# Changing a minibinder against ribosomal protein uL13

Our target is large ribosomal subunit protein uL13 from the DPANN group.

Here is the target's sequence: MNNQIIIDASNTVLGRLASYVAKQALLGKSVIILNCDDVLITGNRKNIYLEYRTNVTRGGSGLKGPKIPRKSTERYVKRTVRGMLSHKQQRGRDALNRIRCYSQIPQEYVQSSKTTLPRQISHASLKLSELLREA

And here is our starting minibinder: SREERREFIFQALLNVYKDFMEFRAKEAGLSKEVLREAIEEFKRKARELFKEAKSPAELLMRMNEEAEKIMDEAIARNQ

Predicted structure:
């Protein structure tokens, strides 16, 4: 009866998230993806892990002056899933329409039970929101 | 350095789109050989996109489009 999955995507690698969501949507489930801002993109190259993490934390100095609005991370997550679904076929289009993405957690889902995916967090990663702010 | 950061981002995005292409190939029933060839084509074109893109966000979007195009063509040739 309840054919919906609500996913907390924080600290989840984008490729793994997108493939899981695509599979569930193709099975007919409605998928809600929360915290797209905190989805990860990871590198496994040994020579970049510490330098990158230092730069990310340095950018979090707290008080911010005029804020430039972030690009919508939910659009990029949904775009990645869209590419996996082969939108040229009706099956893929129907699956895409079953997916909703949110940058954070909207009020209506704050108290909902949320699924988390198995996480493989590398020492070198970047949040999707941080990627989108890069010049 | 800035160059090292750009290369990290590129390699991380390559990982995303390898997973993407593997998913597409599995769903379409493509052989591992066809997938391998598609991934090599993607890597070559992605490196060119990396040189042209003005930002990581642009790079992400263009790599997404290229991976989708390559897999659509590979699937069409093998059905």
């Amino acid at each position: 009866m309840n054919n919906q999955i609500i996913i907390d995507a924080s600290n989840t690698v984008l490729g793994r998230l997108a493939s899981y969501v695509a599979k569930q949507a193709l099975l007919g489930k409605s998928v809600i993806i929360l915290n797209c801002d905190d989805v990860l993109i990871t590198g496994n190259r040994k020579n970049i892990y510490l330098e990158y993490r230092t730069n990310v934390t340095r950018g979090g100095s707290g008080l911010k002056g005029p804020k430039i609005p972030r690009k919508s991370t939910e659009r990029y997550v949904k775009r990645t899933v869209r590419g996996m679904l082969s939108h040229k076929q009706q099956r893929g289009r129907d699956a895409l329409n079953r997916i909703r993405c949110y940058s954070q957690i909207p009020q209506e889902y704050v108290q909902s039970s949320k699924t988390t995916l198995p996480r493989q967090i590398s020492h070198a990663s970047l949040k999707l929101s941080e990627l989108l702010r890069e010049a | 350095s800035r160059e090292e950061r750009r290369e990290f981002i590129f390699q991380a995005l390559l990982n995303v789109y390898k997973d993407f292409m593997e998913f597409r190939a599995k769903e379409a029933g493509l052989s591992k050989e066809v997938l391998r060839e598609a991934i090599e084509e993607f890597k070559r074109k992605a490196r060119e996109l990396f040189k042209e893109a003005k930002s990581p966000a642009e790079l992400l979007m263009r790599m997404n489009e290229e991976a989708e195009k390559i897999m659509d063509e590979a699937i069409a040739r093998n059905q």

Every structure and outcome we discuss is a computed prediction, plausible but not verified by measurement.

## Leu60Phe, Met61Gln, Asn64Phe and Asp72Glu

We begin with four changes in the binder's third helix. Leu60 rests on target Tyr76, Met61 on target Tyr76 and Arg79, Asn64 grazes target Arg79 and Thr80, and Asp72 forms a salt bridge with target Lys88.

This variant is predicted to bind far worse than the starting design, which remains our reference. The binder sits differently: Phe60 meets target Tyr76, Arg79 and Thr80, Gln61 meets target Gly83, Phe64 meets target Met84, and the salt bridge disappears. Two added rings may crowd this face, but we cannot blame any single change.

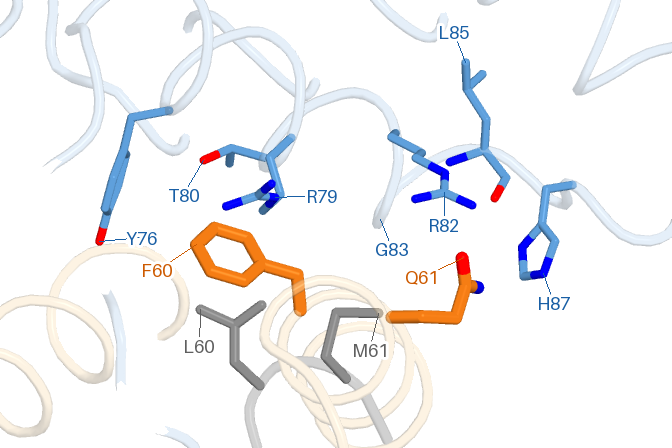
Leu60Phe and Met61Gln near target Tyr76, Arg79 and Gly83, with old side chains gray, new ones orange and target residues blue. Each close-up shows one of several predicted models, with close polar atoms joined by dashes; the description keeps to bonds found in a majority of the models.

## Ala12Ile

Now to the binder's first helix, where Ala12 tucks its methyl group against target Ile41 and Thr42. The Ala12Ile form is computed to perform far worse than the reference. No reliable bound arrangement emerges, so we can only infer that a larger, branched side chain has too little room here.

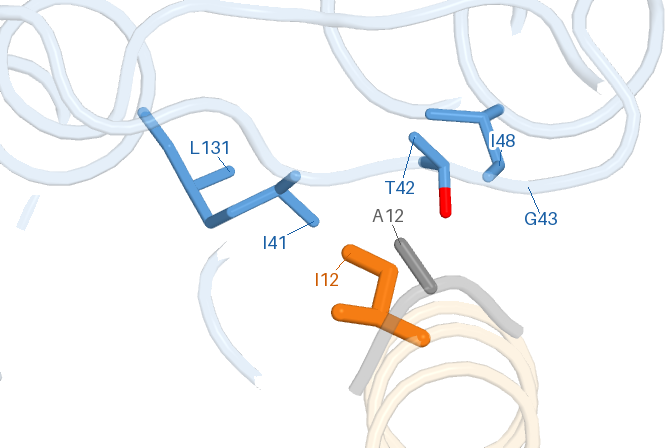
Ala12Ile beside target Ile41, Thr42 and Gly43.

## Arg5Gly, Arg24His, Lys54Leu and Leu60Phe

These changes span the binder. Arg5 lies against target Tyr52 and pairs with target Glu134, while Arg24 hydrogen-bonds to the backbone of target Gly83 and touches target Met84. Lys54, in a loop, brushes target Ala135, and Leu60 rests on target Tyr76.

Together they yield a binder expected to grip the target far less firmly than the reference. Its placement is too uncertain for us to read contacts. Losing an arginine anchor at each end of the first helix is one plausible cause, and glycine may also loosen that helix.

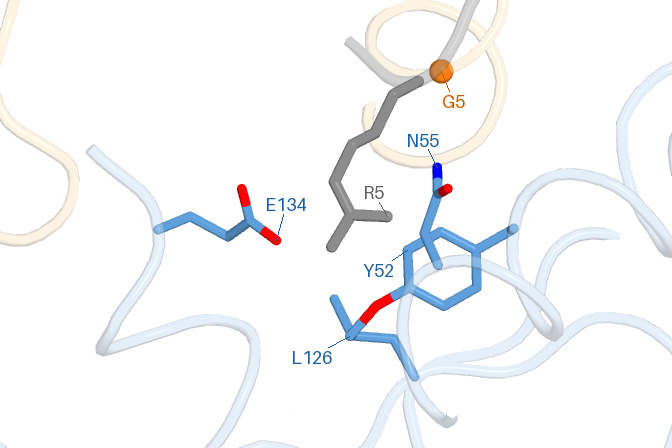
Arg5Gly, overlaid on the reference pose, near target Tyr52 and Glu134.

## Ile9Gln

Ile9, in the binder's first helix, nestles against target Leu126 and Leu131. Ile9Gln is predicted to reduce affinity sharply, and the binder has no dependable position on the target. The likely difficulty is that glutamine's amide would give up water to face two leucine side chains that offer no hydrogen bonds in return.

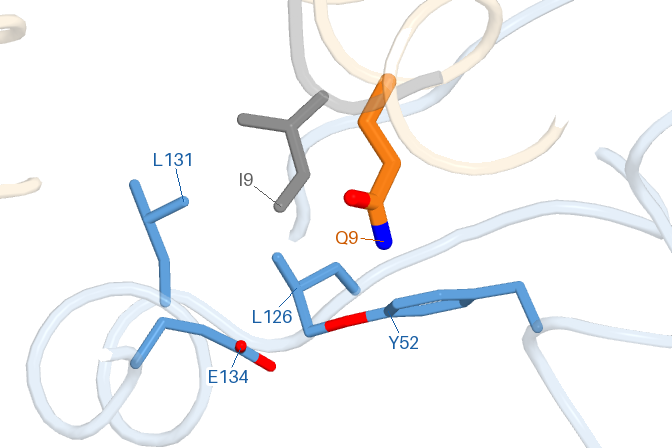
Ile9Gln, overlaid on the reference pose, beside target Leu126 and Leu131.

## Arg5Met, Leu13Ser, Phe23Val and Pro56Arg

Here we change binder Arg5, the partner of target Tyr52 and Glu134, and Leu13, which touches target Ile41. We also change Phe23, which spreads over target Ser19, Ala22, Lys23 and Met84, and Pro56, which meets target Leu131 and Glu134.

This variant binds far worse than the reference in the prediction, with no trustworthy complex to inspect. It removes a charge partner and shrinks two hydrophobic side chains, so several losses may be adding up.

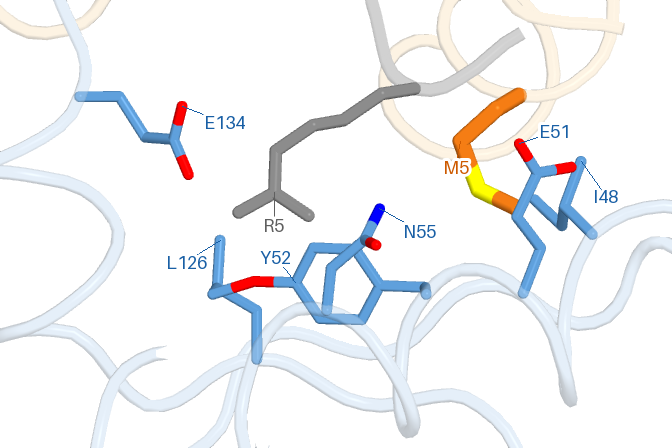
Arg5Met, overlaid on the reference pose, near target Tyr52, Leu126 and Glu134.

## Phe20Leu

Phe20, in the binder's first helix, presses its ring against target Thr80, Gly83 and Met84. The Phe20Leu form is predicted to perform better than the reference, so we carry it forward as the new reference.

Leu20 keeps target Gly83 and Met84 but lets go of Thr80. The binder shifts, and its Phe23 now also reaches target Leu26. Perhaps a smaller side chain that is still hydrophobic lets the whole helix settle more comfortably.

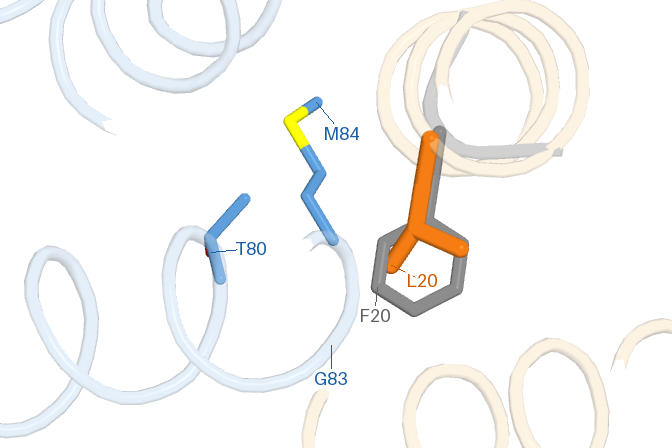
Phe20Leu against target Thr80, Gly83 and Met84.

## Ser55Glu

Ser55 sits in the loop before the binder's third helix, just grazing target Ala135. Ser55Glu yields a binder expected to grip less firmly than the reference, and we keep serine.

Glu55 only brushes target Lys71 and Ala135. Binder Ala57 gains packing and a backbone hydrogen bond with target Tyr76, while binder Met61 loses target Arg79. That may be a poor trade, though the contacts alone do not settle the matter.

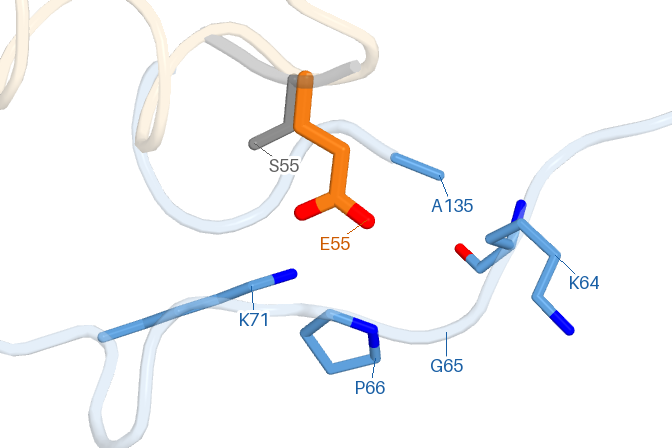
Ser55Glu near target Lys71 and Ala135, with the old binder overlaid on the new pose.

## Glu7Leu

Glu7, in the binder's first helix, has no lasting contact with the target. Glu7Leu is predicted to be roughly neutral for affinity, so the reference stays as it is. Leu7 does reach target Ile48, but an extra hydrophobic contact at this spot apparently buys us little.

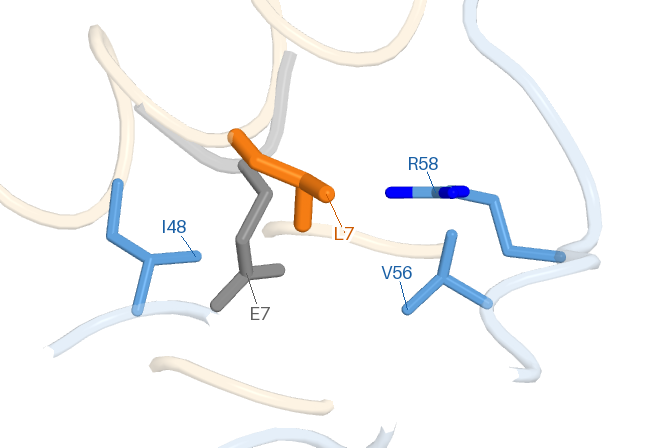
Glu7Leu near target Ile48, with the old binder overlaid on the new pose.

## Leu20Asn

Let us return to binder Leu20, lying against target Gly83 and Met84, and make it polar at a similar size. The Leu20Asn variant is computed to bind far worse than the reference.

Asn20 still touches target Met84 and even hydrogen-bonds to the backbone of target Thr80. But binder Asp19 loses target Gly15, Arg24 loses its bond to target Gly83, and Met61 loses target Arg79. The new bond probably cannot repay those losses and the cost of burying an amide. Leucine stays.

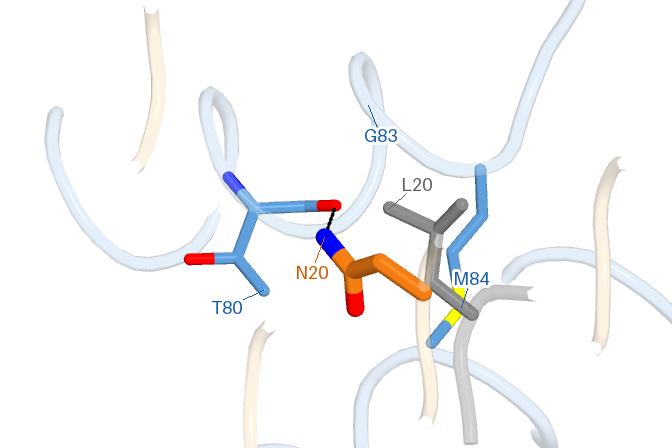
Leu20Asn beside target Thr80, Gly83 and Met84.

## Arg5Leu

This time binder Arg5 changes alone. In the current reference it lies against target Glu134 and forms a salt bridge with it. The Arg5Leu form is predicted to perform far worse than the reference.

Leu5 rests on target Tyr52 and the binder shifts, with its Ser1 backbone bonding to target Glu51 and its Met61 leaving target Arg79. This suggests that hydrophobic packing cannot replace the charge pair, which also fits the earlier variants with glycine or methionine here.

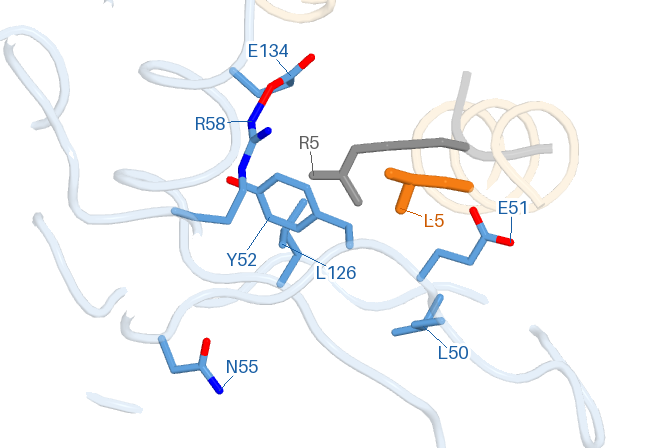
Arg5Leu among target Glu51, Tyr52 and Glu134.

## Asp19Arg

Asp19, in the binder's first helix, sits against target Gly15. Asp19Arg yields a binder expected to hold the target far less firmly than the reference.

Arg19 touches target Met84 instead, and the binder adopts a different pose. A long side chain may fit poorly so close to the target's backbone, and its positive charge may be unwelcome near target Arg16.

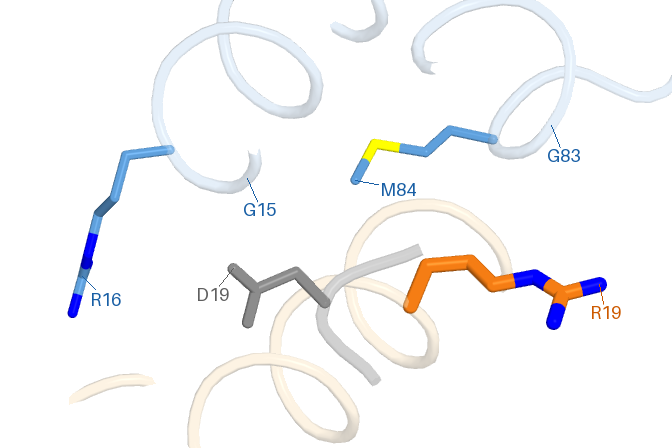
Asp19Arg near target Gly15, Arg16 and Met84.

## Asn64Gln

In the reference, Asn64 of the binder's third helix touches target Arg79 and hydrogen-bonds to its backbone. Asn64Gln is predicted to enhance affinity, and this variant becomes our reference.

Notice that Gln64 makes the same contacts, although the binder shifts. The contacts therefore do not explain the gain. Possibly the extra methylene lets the amide reach that backbone with less strain.

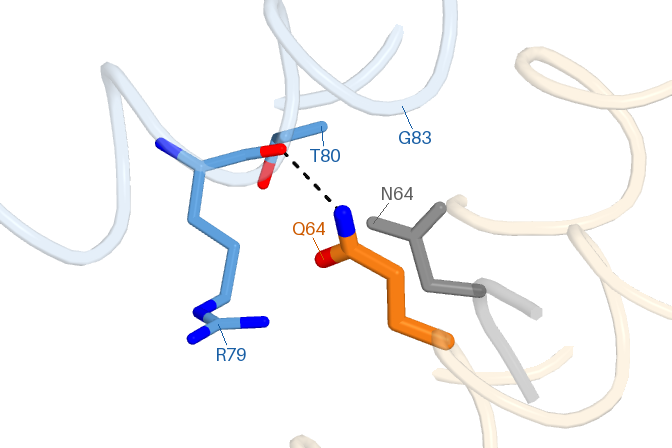
Asn64Gln beside target Arg79, Thr80 and Gly83.

## Lys32Glu

Next we reverse the charge of Lys32, in the binder's second helix, which has no steady partner on the target. The Lys32Glu variant is computed to bind about as well as the reference, and we do not carry it forward. Glu32 finds no partner either, so this position is probably too remote to matter much.

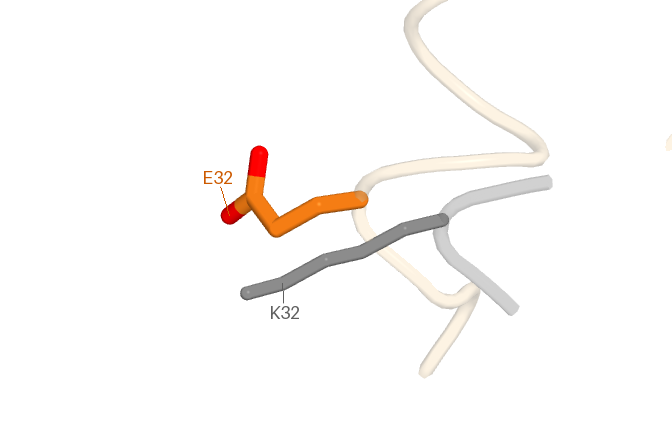
Lys32Glu, with no target residue close enough to be drawn.

## Leu60Phe

We have seen this change in company, and now we see it alone. Binder Leu60 still rests on target Tyr76. The Leu60Phe form is predicted to perform on a par with the reference, so we keep leucine.

Phe60 touches target Leu14 as well as Tyr76. Binder Glu3, Arg5 and Glu58 also gain packing against target Tyr52, Glu134 and Ile68, respectively, with no clear benefit. The ring seems tolerated, which points toward its companions in the earlier combinations, although those variants start from a different reference.

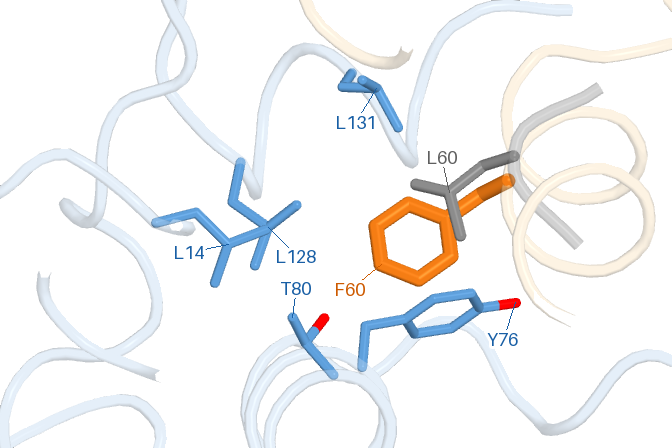
Leu60Phe among target Leu14, Tyr76 and Thr80.

## Phe23Ile

Phe23, in the binder's first helix, now covers target Ser19, Ala22, Lys23, Leu26 and Met84. Phe23Ile yields a binder expected to grip far less firmly than the reference, with no convincing docked position.

Isoleucine is hydrophobic too, but it probably cannot span this patch as a broad, flat ring does. The earlier variant containing valine here is consistent with that reading.

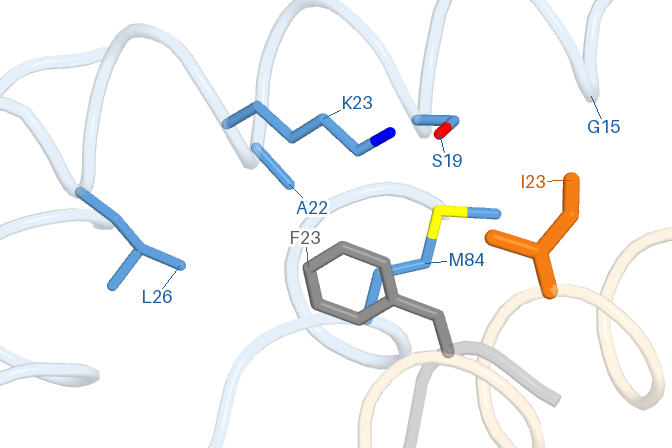
Phe23Ile near target Ser19, Ala22, Lys23, Leu26 and Met84.

## Lys26Gly, Pro56Asn, Met61Val and Glu65Asp

Binder Lys26 puts a positive charge close to target Lys23. In the binder's third helix, Pro56 meets target Leu131 and Glu134, Met61 lies on target Tyr76 and Arg79, and Glu65 has no steady partner.

Together, these four changes are predicted to enhance affinity over the reference, and we keep them all. Gly26 makes no lasting contact, but the like-charge pairing is gone. Asn56 touches target Leu131 and hydrogen-bonds to its backbone, Val61 stays against target Arg79, and Asp65 forms a salt bridge with that same arginine. Better charge matching and the new hydrogen bond could both help, but we cannot apportion the credit.

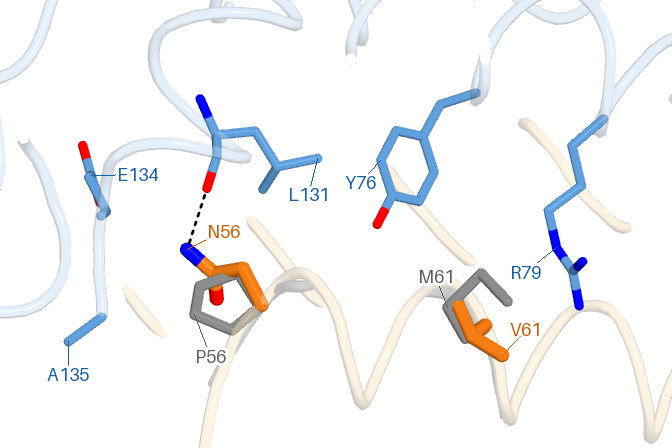
Met61Val and Pro56Asn near target Tyr76, Arg79 and Leu131, with the old binder overlaid on the new pose.

## What this target wants from a binder

Our best design carries Phe20Leu, Lys26Gly, Pro56Asn, Met61Val, Asn64Gln and Glu65Asp, and it is predicted to bind far better than the start, with a confidently modelled interface.

Here is its sequence: SREERREFIFQALLNVYKDLMEFRAGEAGLSKEVLREAIEEFKRKARELFKEAKSNAELLVRMQDEAEKIMDEAIARNQ

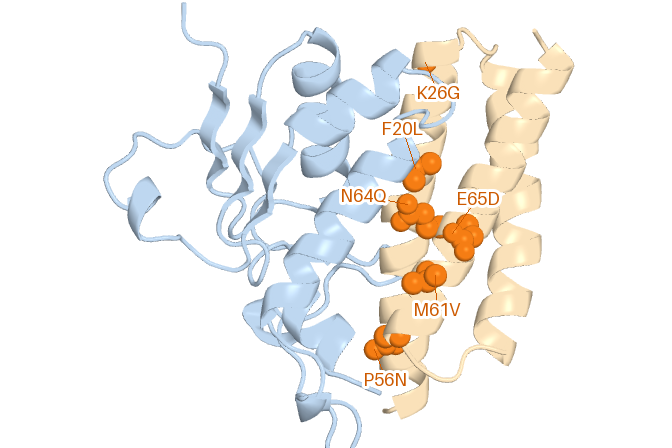
The whole final complex, with the target pale blue, the binder pale orange and the side chains that differ from the start as orange spheres.

The predictions favor an interface carried by two binder helices. On the first, they favor arginine at position 5 for target Glu134, a hydrophobic side chain at 9 for target Leu126 and Leu131, and a small one at 12 against target Ile41 and Thr42. Farther along, they favor aspartate over arginine at 19, leucine over phenylalanine or asparagine at 20, and an aromatic ring at 23. Binder Phe8, Asn15, Val16, Arg24 and Glu27 also make contacts, though none is tested alone.

On the third helix, the favored design hydrogen-bonds to the target's backbone through amides at 56 and 64, and places hydrophobic side chains at 60 and 61. Its acidic residues at 65, 68 and 72 pair with target Arg79, Arg82 and Lys88, respectively.

The predictions advise against losing the binder's charge at 5, putting polar groups at 9 or 20, adding bulk at 12 or giving up the ring at 23. A positive charge beside target Lys23 may also be worth avoiding. Throughout, they favor side chains that suit the local shape and charge over those that simply add contacts.